The surface covered by the nanobody was a mostly helical patch of a DinB superfamily protein from unclassified Phycisphaerae. Two helical stretches, far apart in sequence, formed most of it, with alanines interspersed among larger polar and charged side chains.

Target sequence: MHIAKSGITGSFASLQAVLGQLADVLAALNDEQYVRQPVGVIDGSFGGHVRHCLDHCESLCRGAASGLIDYDQRERGTPVETSRTAALAAIASIERSLAALDDAALTLPLRVTTLLAGDRAAITSDSSLGRELAFVLSHTVHHYALLAAICRTLGVPTPARFGFAPSTISYLDSPACAR

Starting nanobody (VHH): QVQLQESGGGLVQAGGSLTLSCAVSGLTFSKYSFGWFRQAPGKEREFVAAIKRFGGSTYYTDSVKGRFTISRDNAKNTVFLQMNSLKPEDTAVYYCAATVLTAIVQITSAEAYDYWGQGTQVTVSS

Predicted structure:
């Protein structure tokens, strides 16, 4: 078997690719599985982890436009946590935003506001869109490992390489790994 | 000024083969997933085949599996549909379409596609 190259080009494409994987997993679930609280596996429903991931991705996209990110301030009233349809729509919206960005945007300066403790005042730090993309991608892949665990308890298959870090995918697609 | 231009349609006898081509310009070809859709007279447009942007994975409606092959040539900015073992029920106008979306549920749905060609007629005689 020859391992086909992933076809991923550009830094924003990496995040877009993992979002496409999530959408494929959402299509394989039913509505009850999406909101079910897994017993003895991890805290939070599949939908809760999805909302958390998509909130970060949406903050990144807004930050690309505004120059400001606050990962602790989220858009209210979205039913992403409880509706697979809403989650799929959010993924599509995020993918379209990411597709509009090129690698020239990686150096865009950003300000990031973070709560260090629950009741403490936020701090604001300097960053760049490229640095925050790397953070959001890593955060997303971390949650995918948790989502894969939930899928295993549900008997739902996940796509090949679901939750794999970009470096792992690059190695598997390299000539040294191909046969 | 995105353009998708289909070619290669025509009249063919049942059991025969055709190759459809879709020449794509005005977009960054590598950023897109592509699909073929078809519409027979009096029927709704239906999904035929799709190829993902990432990994080159392909998907087909059940009635064409094993007979049709979608492919893409990034160097030529061209998408192909190889159609073998053609049947009269394959008669339709075939449309090429492009989307930046990547999920199976999206790339197999006409609603996800942003750009469409004008279509090419395929007629399969019995």
């Amino acid at each position: 078997m020859h391992i086909a190259k992933s076809g991923i080009t550009g830094s924003f494409a990496s995040l877009q690719a993992v979002l496409g994987q999530l959408a494929d997993v959402l299509a394989a679930l039913n509505d009850e599985q999406y909101v079910r609280q897994p017993v003895g596996v991890i805290d939070g429903s599949f939908g809760g982890h999805v909302r958390h991931c998509l909130d970060h991705c949406e903050s990144l996209c807004r930050g690309a436009a505004s120059g400001l990110i606050d990962y602790d301030q989220r858009e209210r009233g979205t039913p992403v946590e409880t509706s697979r349809t809403a989650a799929l729509a959010a993924i599509a919206s995020i993918e379209r935003s990411l597709a509009a960005l090129d690698d020239a945007a990686l150096t865009l300066p950003l300000r990031v506001t973070t709560l260090l403790a629950g009741d403490r005042a936020a701090i604001t730090s300097d960053s760049s869109l490229g640095r925050e993309l790397a953070f959001v991608l890593s955060h997303t892949v971390h949650h995918y490992a948790l989502l894969a665990a939930i899928c295993r308890t549900l008997g739902v298959p996940t796509p090949a390489r679901f939750g794999f870090a970009p470096s792992t995918i690059s190695y598997l697609d390299s000539p040294a790994c191909a046969r | 000024q995105v353009q998708l231009q289909e070619s290669g349609g025509g009249l063919v006898q049942a059991g025969g083969s055709l190759t459809l081509s879709c020449a794509v310009s005005g977009l960054t070809f590598s950023k897109y997933s592509f699909g073929w859709f078809r519409q027979a007279p009096g029927k709704e447009r239906e999904f035929v085949a799709a190829i993902k942007r990432f990994g080159g994975s392909t998907y087909y409606t059940d009635s064409v599996k094993g007979r049709f092959t979608i492919s893409r040539d990034n160097a030529k900015n061209t998408v192909f549909l190889q159609m073998n073992s053609l049947k009269p029920e394959d008669t339709a106008v075939y449309y090429c379409a492009a989307t930046v979306l990547t999920a199976i549920v999206q790339i197999t749905s006409a609603e996800a596609y942003d750009y469409w060609g004008q279509g090419t007629q395929v007629t399969v005689s019995s």

All structures and outcomes here were predicted by a model rather than measured, and real binding may differ. Residues are numbered sequentially along each chain, not by an antibody scheme.

In the starting design, the binder's CDR3 loop spanned both stretches: Leu101 lay against target Ala92, Glu95 and Arg96, Ile104 met target Asp24, and Asp114 formed a salt bridge with target Arg96. From CDR2, Lys52 paired with target Asp24, while Arg53 and Phe54 reached target Gln16. Each round introduced mutations into the parent, the best binder design up to that point.

Round 1 tested Leu101→Ile + Ala112→Pro, which was far inferior to the parent by the score. Ile101 still touched target Ala92 and Arg96 but no longer Glu95, and Pro112 kept the backbone hydrogen bond to target Arg96. Binder Val105 gained contact with target Leu88, while binder Ile104 lost its backbone hydrogen bond to target Asp24, suggesting that the more constrained residues shifted the loop.

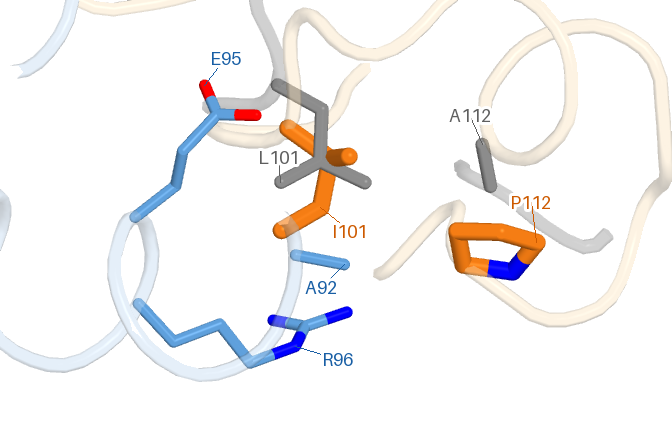
Leu101→Ile + Ala112→Pro beside target Ala92, Glu95 and Arg96, with old side chains in gray, new ones in orange and target residues in blue. Here and below, any dashes link polar atoms that lie close in one sampled model; the text goes by what most predictions agree on, which may be fewer bonds.

In round 2, Phe54→His + Ala112→Val also scored as far inferior. Phe54 had covered target Ile8, Ala13, Gln16 and Ala17, whereas histidine found no lasting contact, perhaps being too polar for this largely nonpolar patch. Val112 retained the backbone bond to target Arg96, but binder Val100 lost its backbone bond to target Gln16, and binder Thr102 its packing against target Glu95.

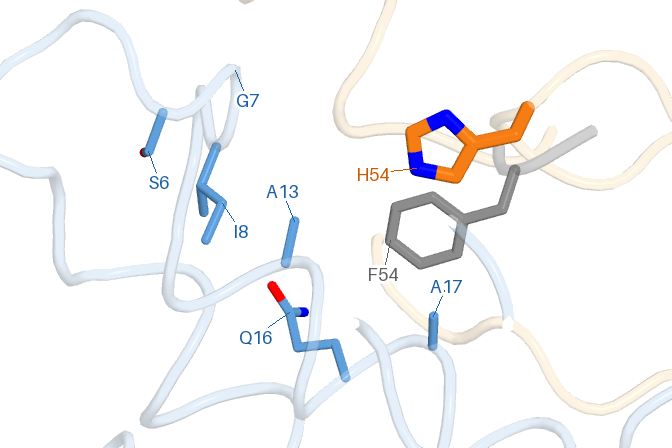
Phe54→His near target Ile8, Ala13, Gln16 and Ala17.

Arg53→Val + Val105→Gln, in round 3, was inferior by a wide margin. Valine could not replace the hydrogen bond from Arg53 to target Gln16, and Gln105 only grazed target Ala27 and Leu88. Binder Ile104 again lost its backbone bond to target Asp24. New hydrogen bonds from binder Ser30 and Lys31 to target Thr9 and Gln16, respectively, apparently did not compensate.

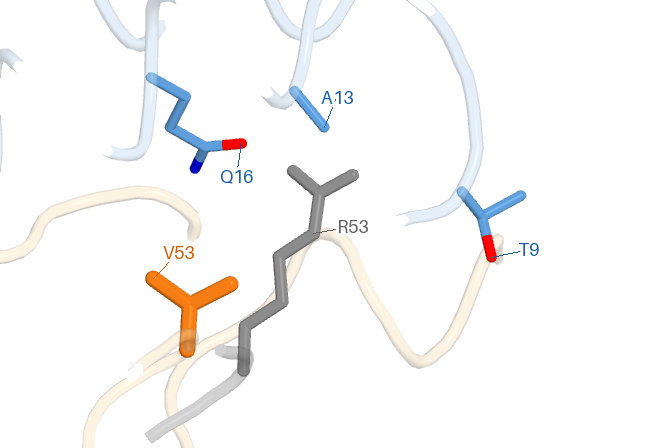
Arg53→Val with target Thr9, Ala13 and Gln16.

Round 4 combined Lys52→Arg + Leu101→Phe, and the variant was much inferior by the score. It could not be placed reliably on the target, so the fate of the salt bridge to target Asp24 and the packing around target Ala92 was unknown. Both side chains grew, but the loss could not be assigned to either.

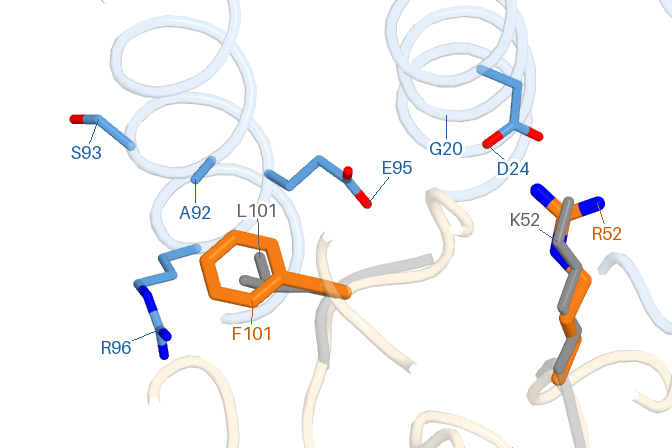
Lys52→Arg + Leu101→Phe laid onto the parent's pose, near target Asp24, Ala92, Glu95 and Arg96.

Lys31→Arg + Leu101→Tyr followed in round 5 and was likewise far inferior. In the parent, Lys31 donated a hydrogen bond to the backbone of target Ala99, and Leu101 rested on the same helix. The variant had no dependable binding geometry, leaving no contacts to explain the result.

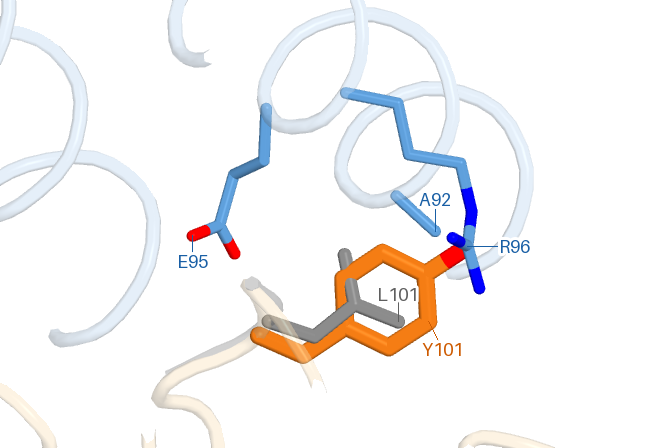
Leu101→Tyr superimposed on the parent's pose, with target Ala92, Glu95 and Arg96.

Round 6 introduced Ala103→Ser + Gln106→Phe, which was superior by the score. Gln106 had only brushed target Leu88, Ala92 and Glu95, but phenylalanine settled against target Ala23, Leu88, Ile91 and Ala92. Binder residue 103 stayed small and moved its contact from target Ala23 to Gly20. Burial of nonpolar surface on both helices by the ring was a plausible cause, although serine's share was not separated. This variant became the parent.

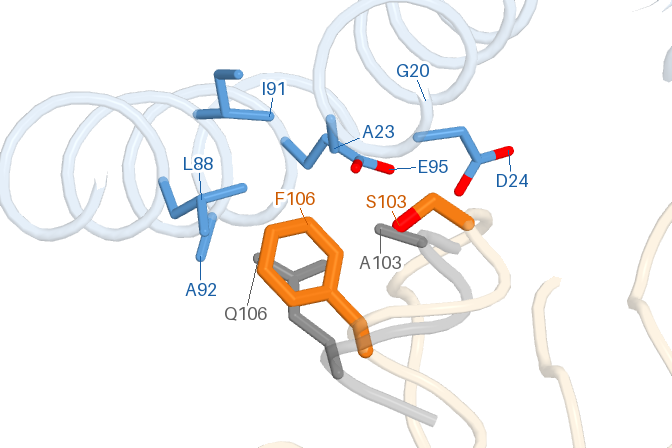
Ala103→Ser + Gln106→Phe among target Gly20, Ala23, Leu88, Ile91 and Ala92.

Against this parent, Val100→Ala + Asp114→Asn was far inferior in round 7. Binder Ala100 preserved the backbone bond to target Gln16 but gave up valine's packing against target Arg96 and Ala99. Neutral Asn114 reduced the salt bridge with target Arg96 to a hydrogen bond. Both mutations thus took something from the same arginine, which may explain the size of the loss.

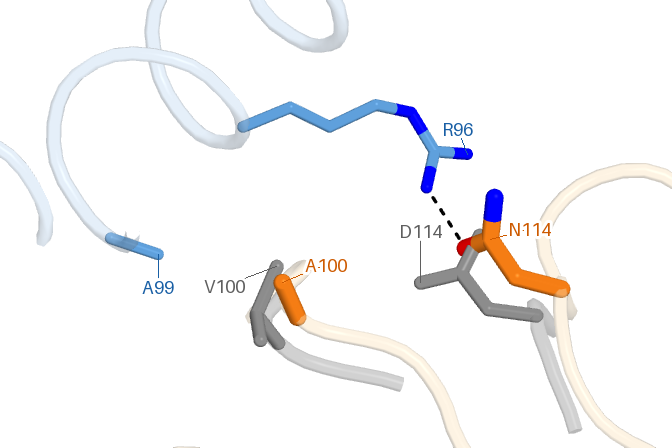
Val100→Ala + Asp114→Asn next to target Arg96 and Ala99.

In round 8, the score placed Leu101→Met + Phe106→Tyr as greatly inferior. Methionine reached the same target residues as leucine. Tyr106 formed a hydrogen bond to the backbone of target Leu88 but, of the earlier packing, kept only target Ala92, and binder Ile104 stopped packing against target Asp24. Accommodating the hydroxyl may have drawn the ring out of its nonpolar seat.

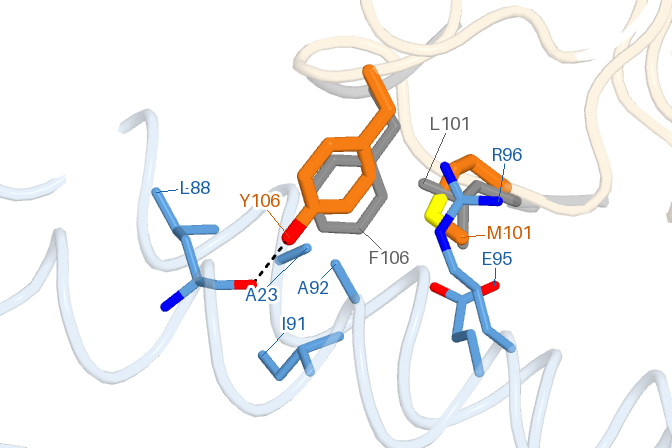
Leu101→Met + Phe106→Tyr with target Ala23, Leu88, Ile91, Ala92, Glu95 and Arg96.

Arg53→Phe + Val105→Phe, tested in round 9, scored as superior to the parent. Phe53 exchanged arginine's hydrogen bond to target Gln16 for nonpolar contact with target Ala13. Val105 had lain against target Ala23 and Ala27, whereas Phe105 spanned target Ala27 and Leu88 and bonded through its backbone to target Asp24. Binder Lys31 also gained a salt bridge with target Asp102. The short alanine side chains probably left room for flat rings to approach the helix. Both mutations were carried forward.

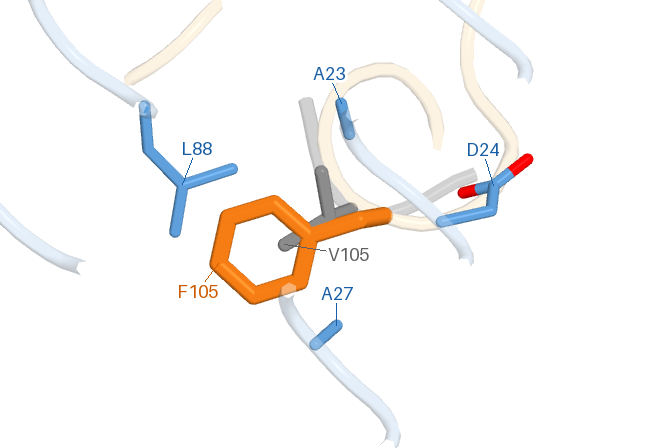
Val105→Phe beside target Ala23, Asp24, Ala27 and Leu88.

Round 10 tested Leu101→Pro + Asp114→Asn, which was far inferior to the new parent. No trustworthy arrangement of the complex emerged. Proline may have distorted CDR3 where leucine had met target Ala92, Glu95 and Arg96, and asparagine again removed the charge facing that arginine.

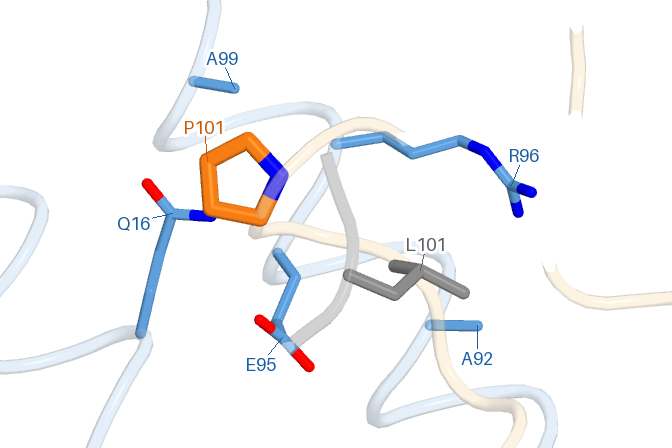
Leu101→Pro laid onto the parent's pose, near target Gln16, Ala92, Glu95, Arg96 and Ala99.

With Val100→Thr + Ala112→Gly, round 11 was about level by the score, and the parent was retained. Threonine, branched like valine, kept the backbone bond to target Gln16 and the contact with target Ala99, though not the packing against target Arg96. Gly112 lost the backbone bond to that arginine. These two contacts therefore seemed dispensable while binder Asp114 remained.

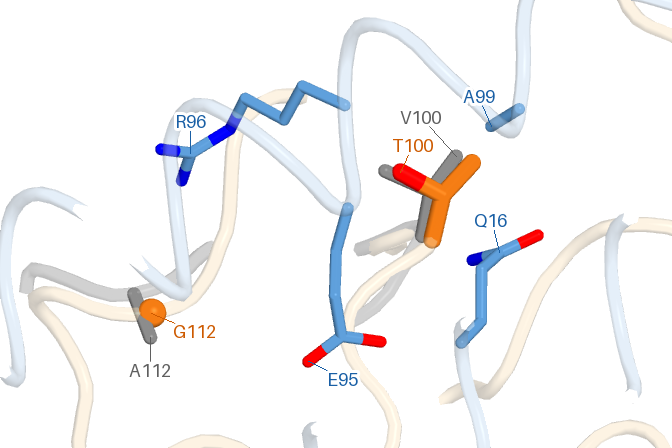
Val100→Thr + Ala112→Gly with target Gln16, Glu95, Arg96 and Ala99.

In round 12, Phe54→Tyr + Leu101→Phe scored about the same as the parent and was not adopted. Phe54 by then packed only against target Ala17, and tyrosine added target Ala13 and Ser14. Phe101 kept leucine's partners. Binder Phe53 gained contact with target Gln16 as binder Thr102 lost it, and the salt bridge from binder Lys31 to target Asp102 disappeared, so gains and losses may have cancelled. The tolerance of Phe101 cast suspicion on Lys52→Arg in round 4, although the parents differed.

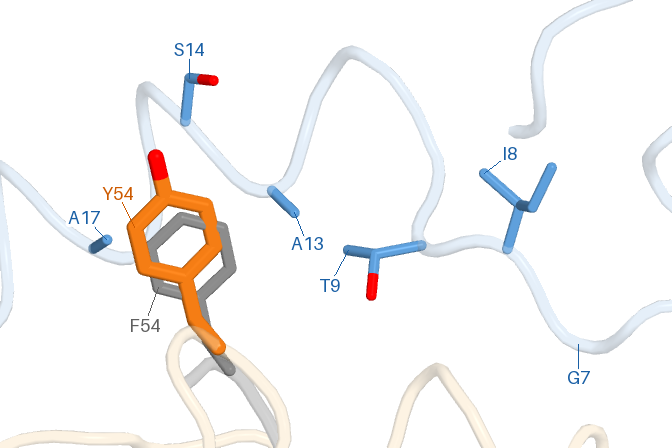
Phe54→Tyr near target Ala13, Ser14 and Ala17.

Ser103→Tyr + Asp114→Trp proved far inferior by the score in round 13. The binder's position was too uncertain to yield contacts. Ser103 had sat against target Gly20, where a large ring might not fit, and tryptophan could not reproduce the salt bridge to target Arg96. Either mutation could have been responsible.

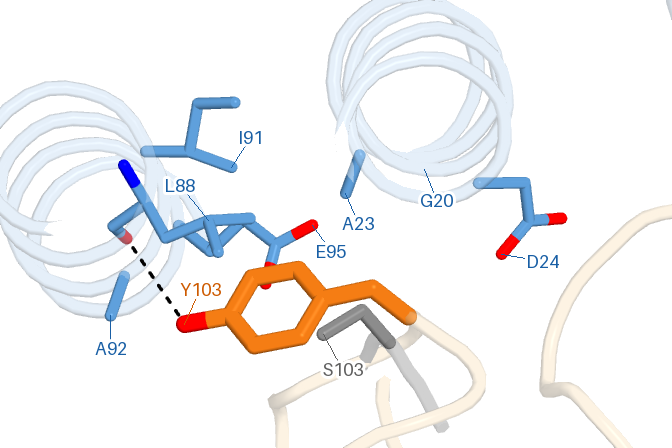
Ser103→Tyr among target Gly20, Ala23, Asp24, Ile91 and Glu95.

Round 14 paired Ser30→His + Phe54→Ile, with a score comparable to that of the parent, which stayed in place. His30, like serine, only skimmed target Thr9. Ile54 contacted target Ala13 as well as Ala17, suggesting that an aliphatic side chain could stand in for the ring. Binder Lys31 lost its salt bridge to target Asp102 without evident net cost.

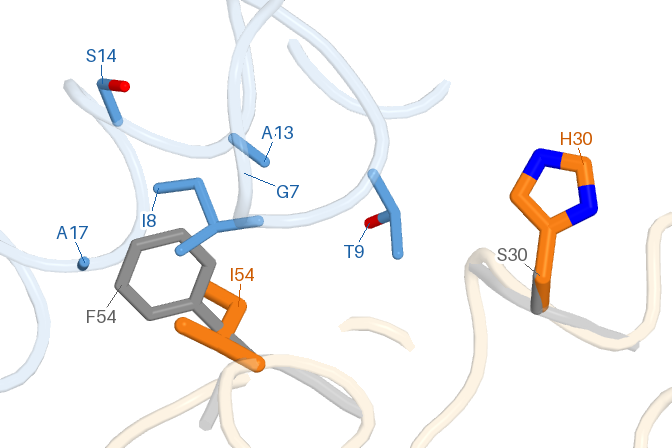
Ser30→His + Phe54→Ile beside target Thr9, Ala13 and Ala17.

In round 15, Ser33→Asn + Phe53→Arg was inferior by the score. Binder residue 33 made no sustained target contact in either form. The restored arginine gave up the packing against target Ala13 and lay only loosely near it and target Ile8, Thr9 and Gln16. This supported a contribution from Phe53, although an indirect effect of Asn33 was not excluded.

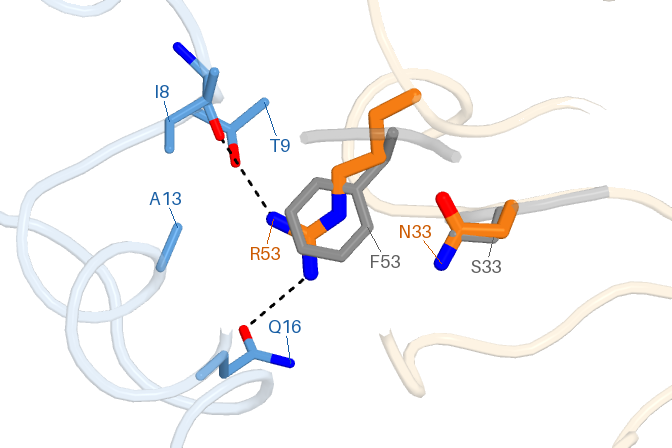
Ser33→Asn + Phe53→Arg with target Ile8, Thr9, Ala13 and Gln16.

The best design overall came from round 9 and carried Arg53→Phe + Ala103→Ser + Val105→Phe + Gln106→Phe. It was superior to the starting nanobody by the score, and its interface was predicted with confidence.

Final nanobody: QVQLQESGGGLVQAGGSLTLSCAVSGLTFSKYSFGWFRQAPGKEREFVAAIKFFGGSTYYTDSVKGRFTISRDNAKNTVFLQMNSLKPEDTAVYYCAATVLTSIFFITSAEAYDYWGQGTQVTVSS

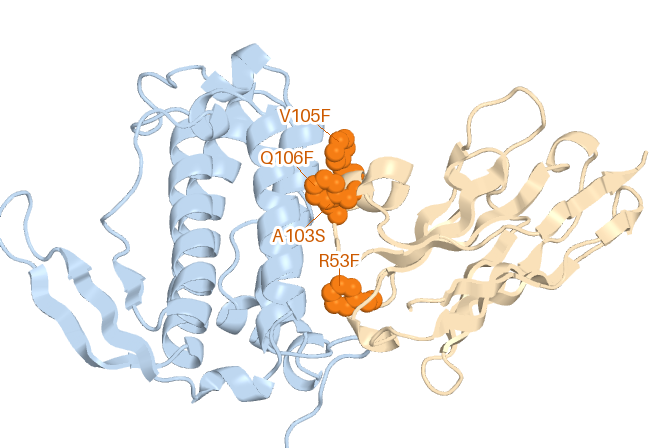
The final complex, with the target in pale blue, the binder in pale orange and side chains that differ from the start as orange spheres.

Taken together, the predictions favored nonpolar cover of the target's alanine-rich helices. In CDR3, this meant Phe105 and Phe106 over target Ala23, Ala27, Leu88 and Ala92, a small residue at binder position 103 facing target Gly20, and leucine, or possibly phenylalanine, at binder position 101. In CDR2, it meant Phe53 on target Ala13 and phenylalanine, tyrosine or isoleucine at binder position 54 over target Ala17.

The favored designs also kept their polar anchors: binder Asp114 paired with target Arg96, binder Thr102 bonded to target Glu95, the backbone of binder residues 104 and 105 bonded to target Asp24, and valine or threonine at binder position 100 linked target Gln16 and Ala99. Because mutations came in pairs, individual liabilities remained inferences. With that limit, the predictions argued against removing the binder's negative charge at 114, adding bulk at 103, or placing arginine at 52, histidine at 54, proline at 101 or tyrosine at 106.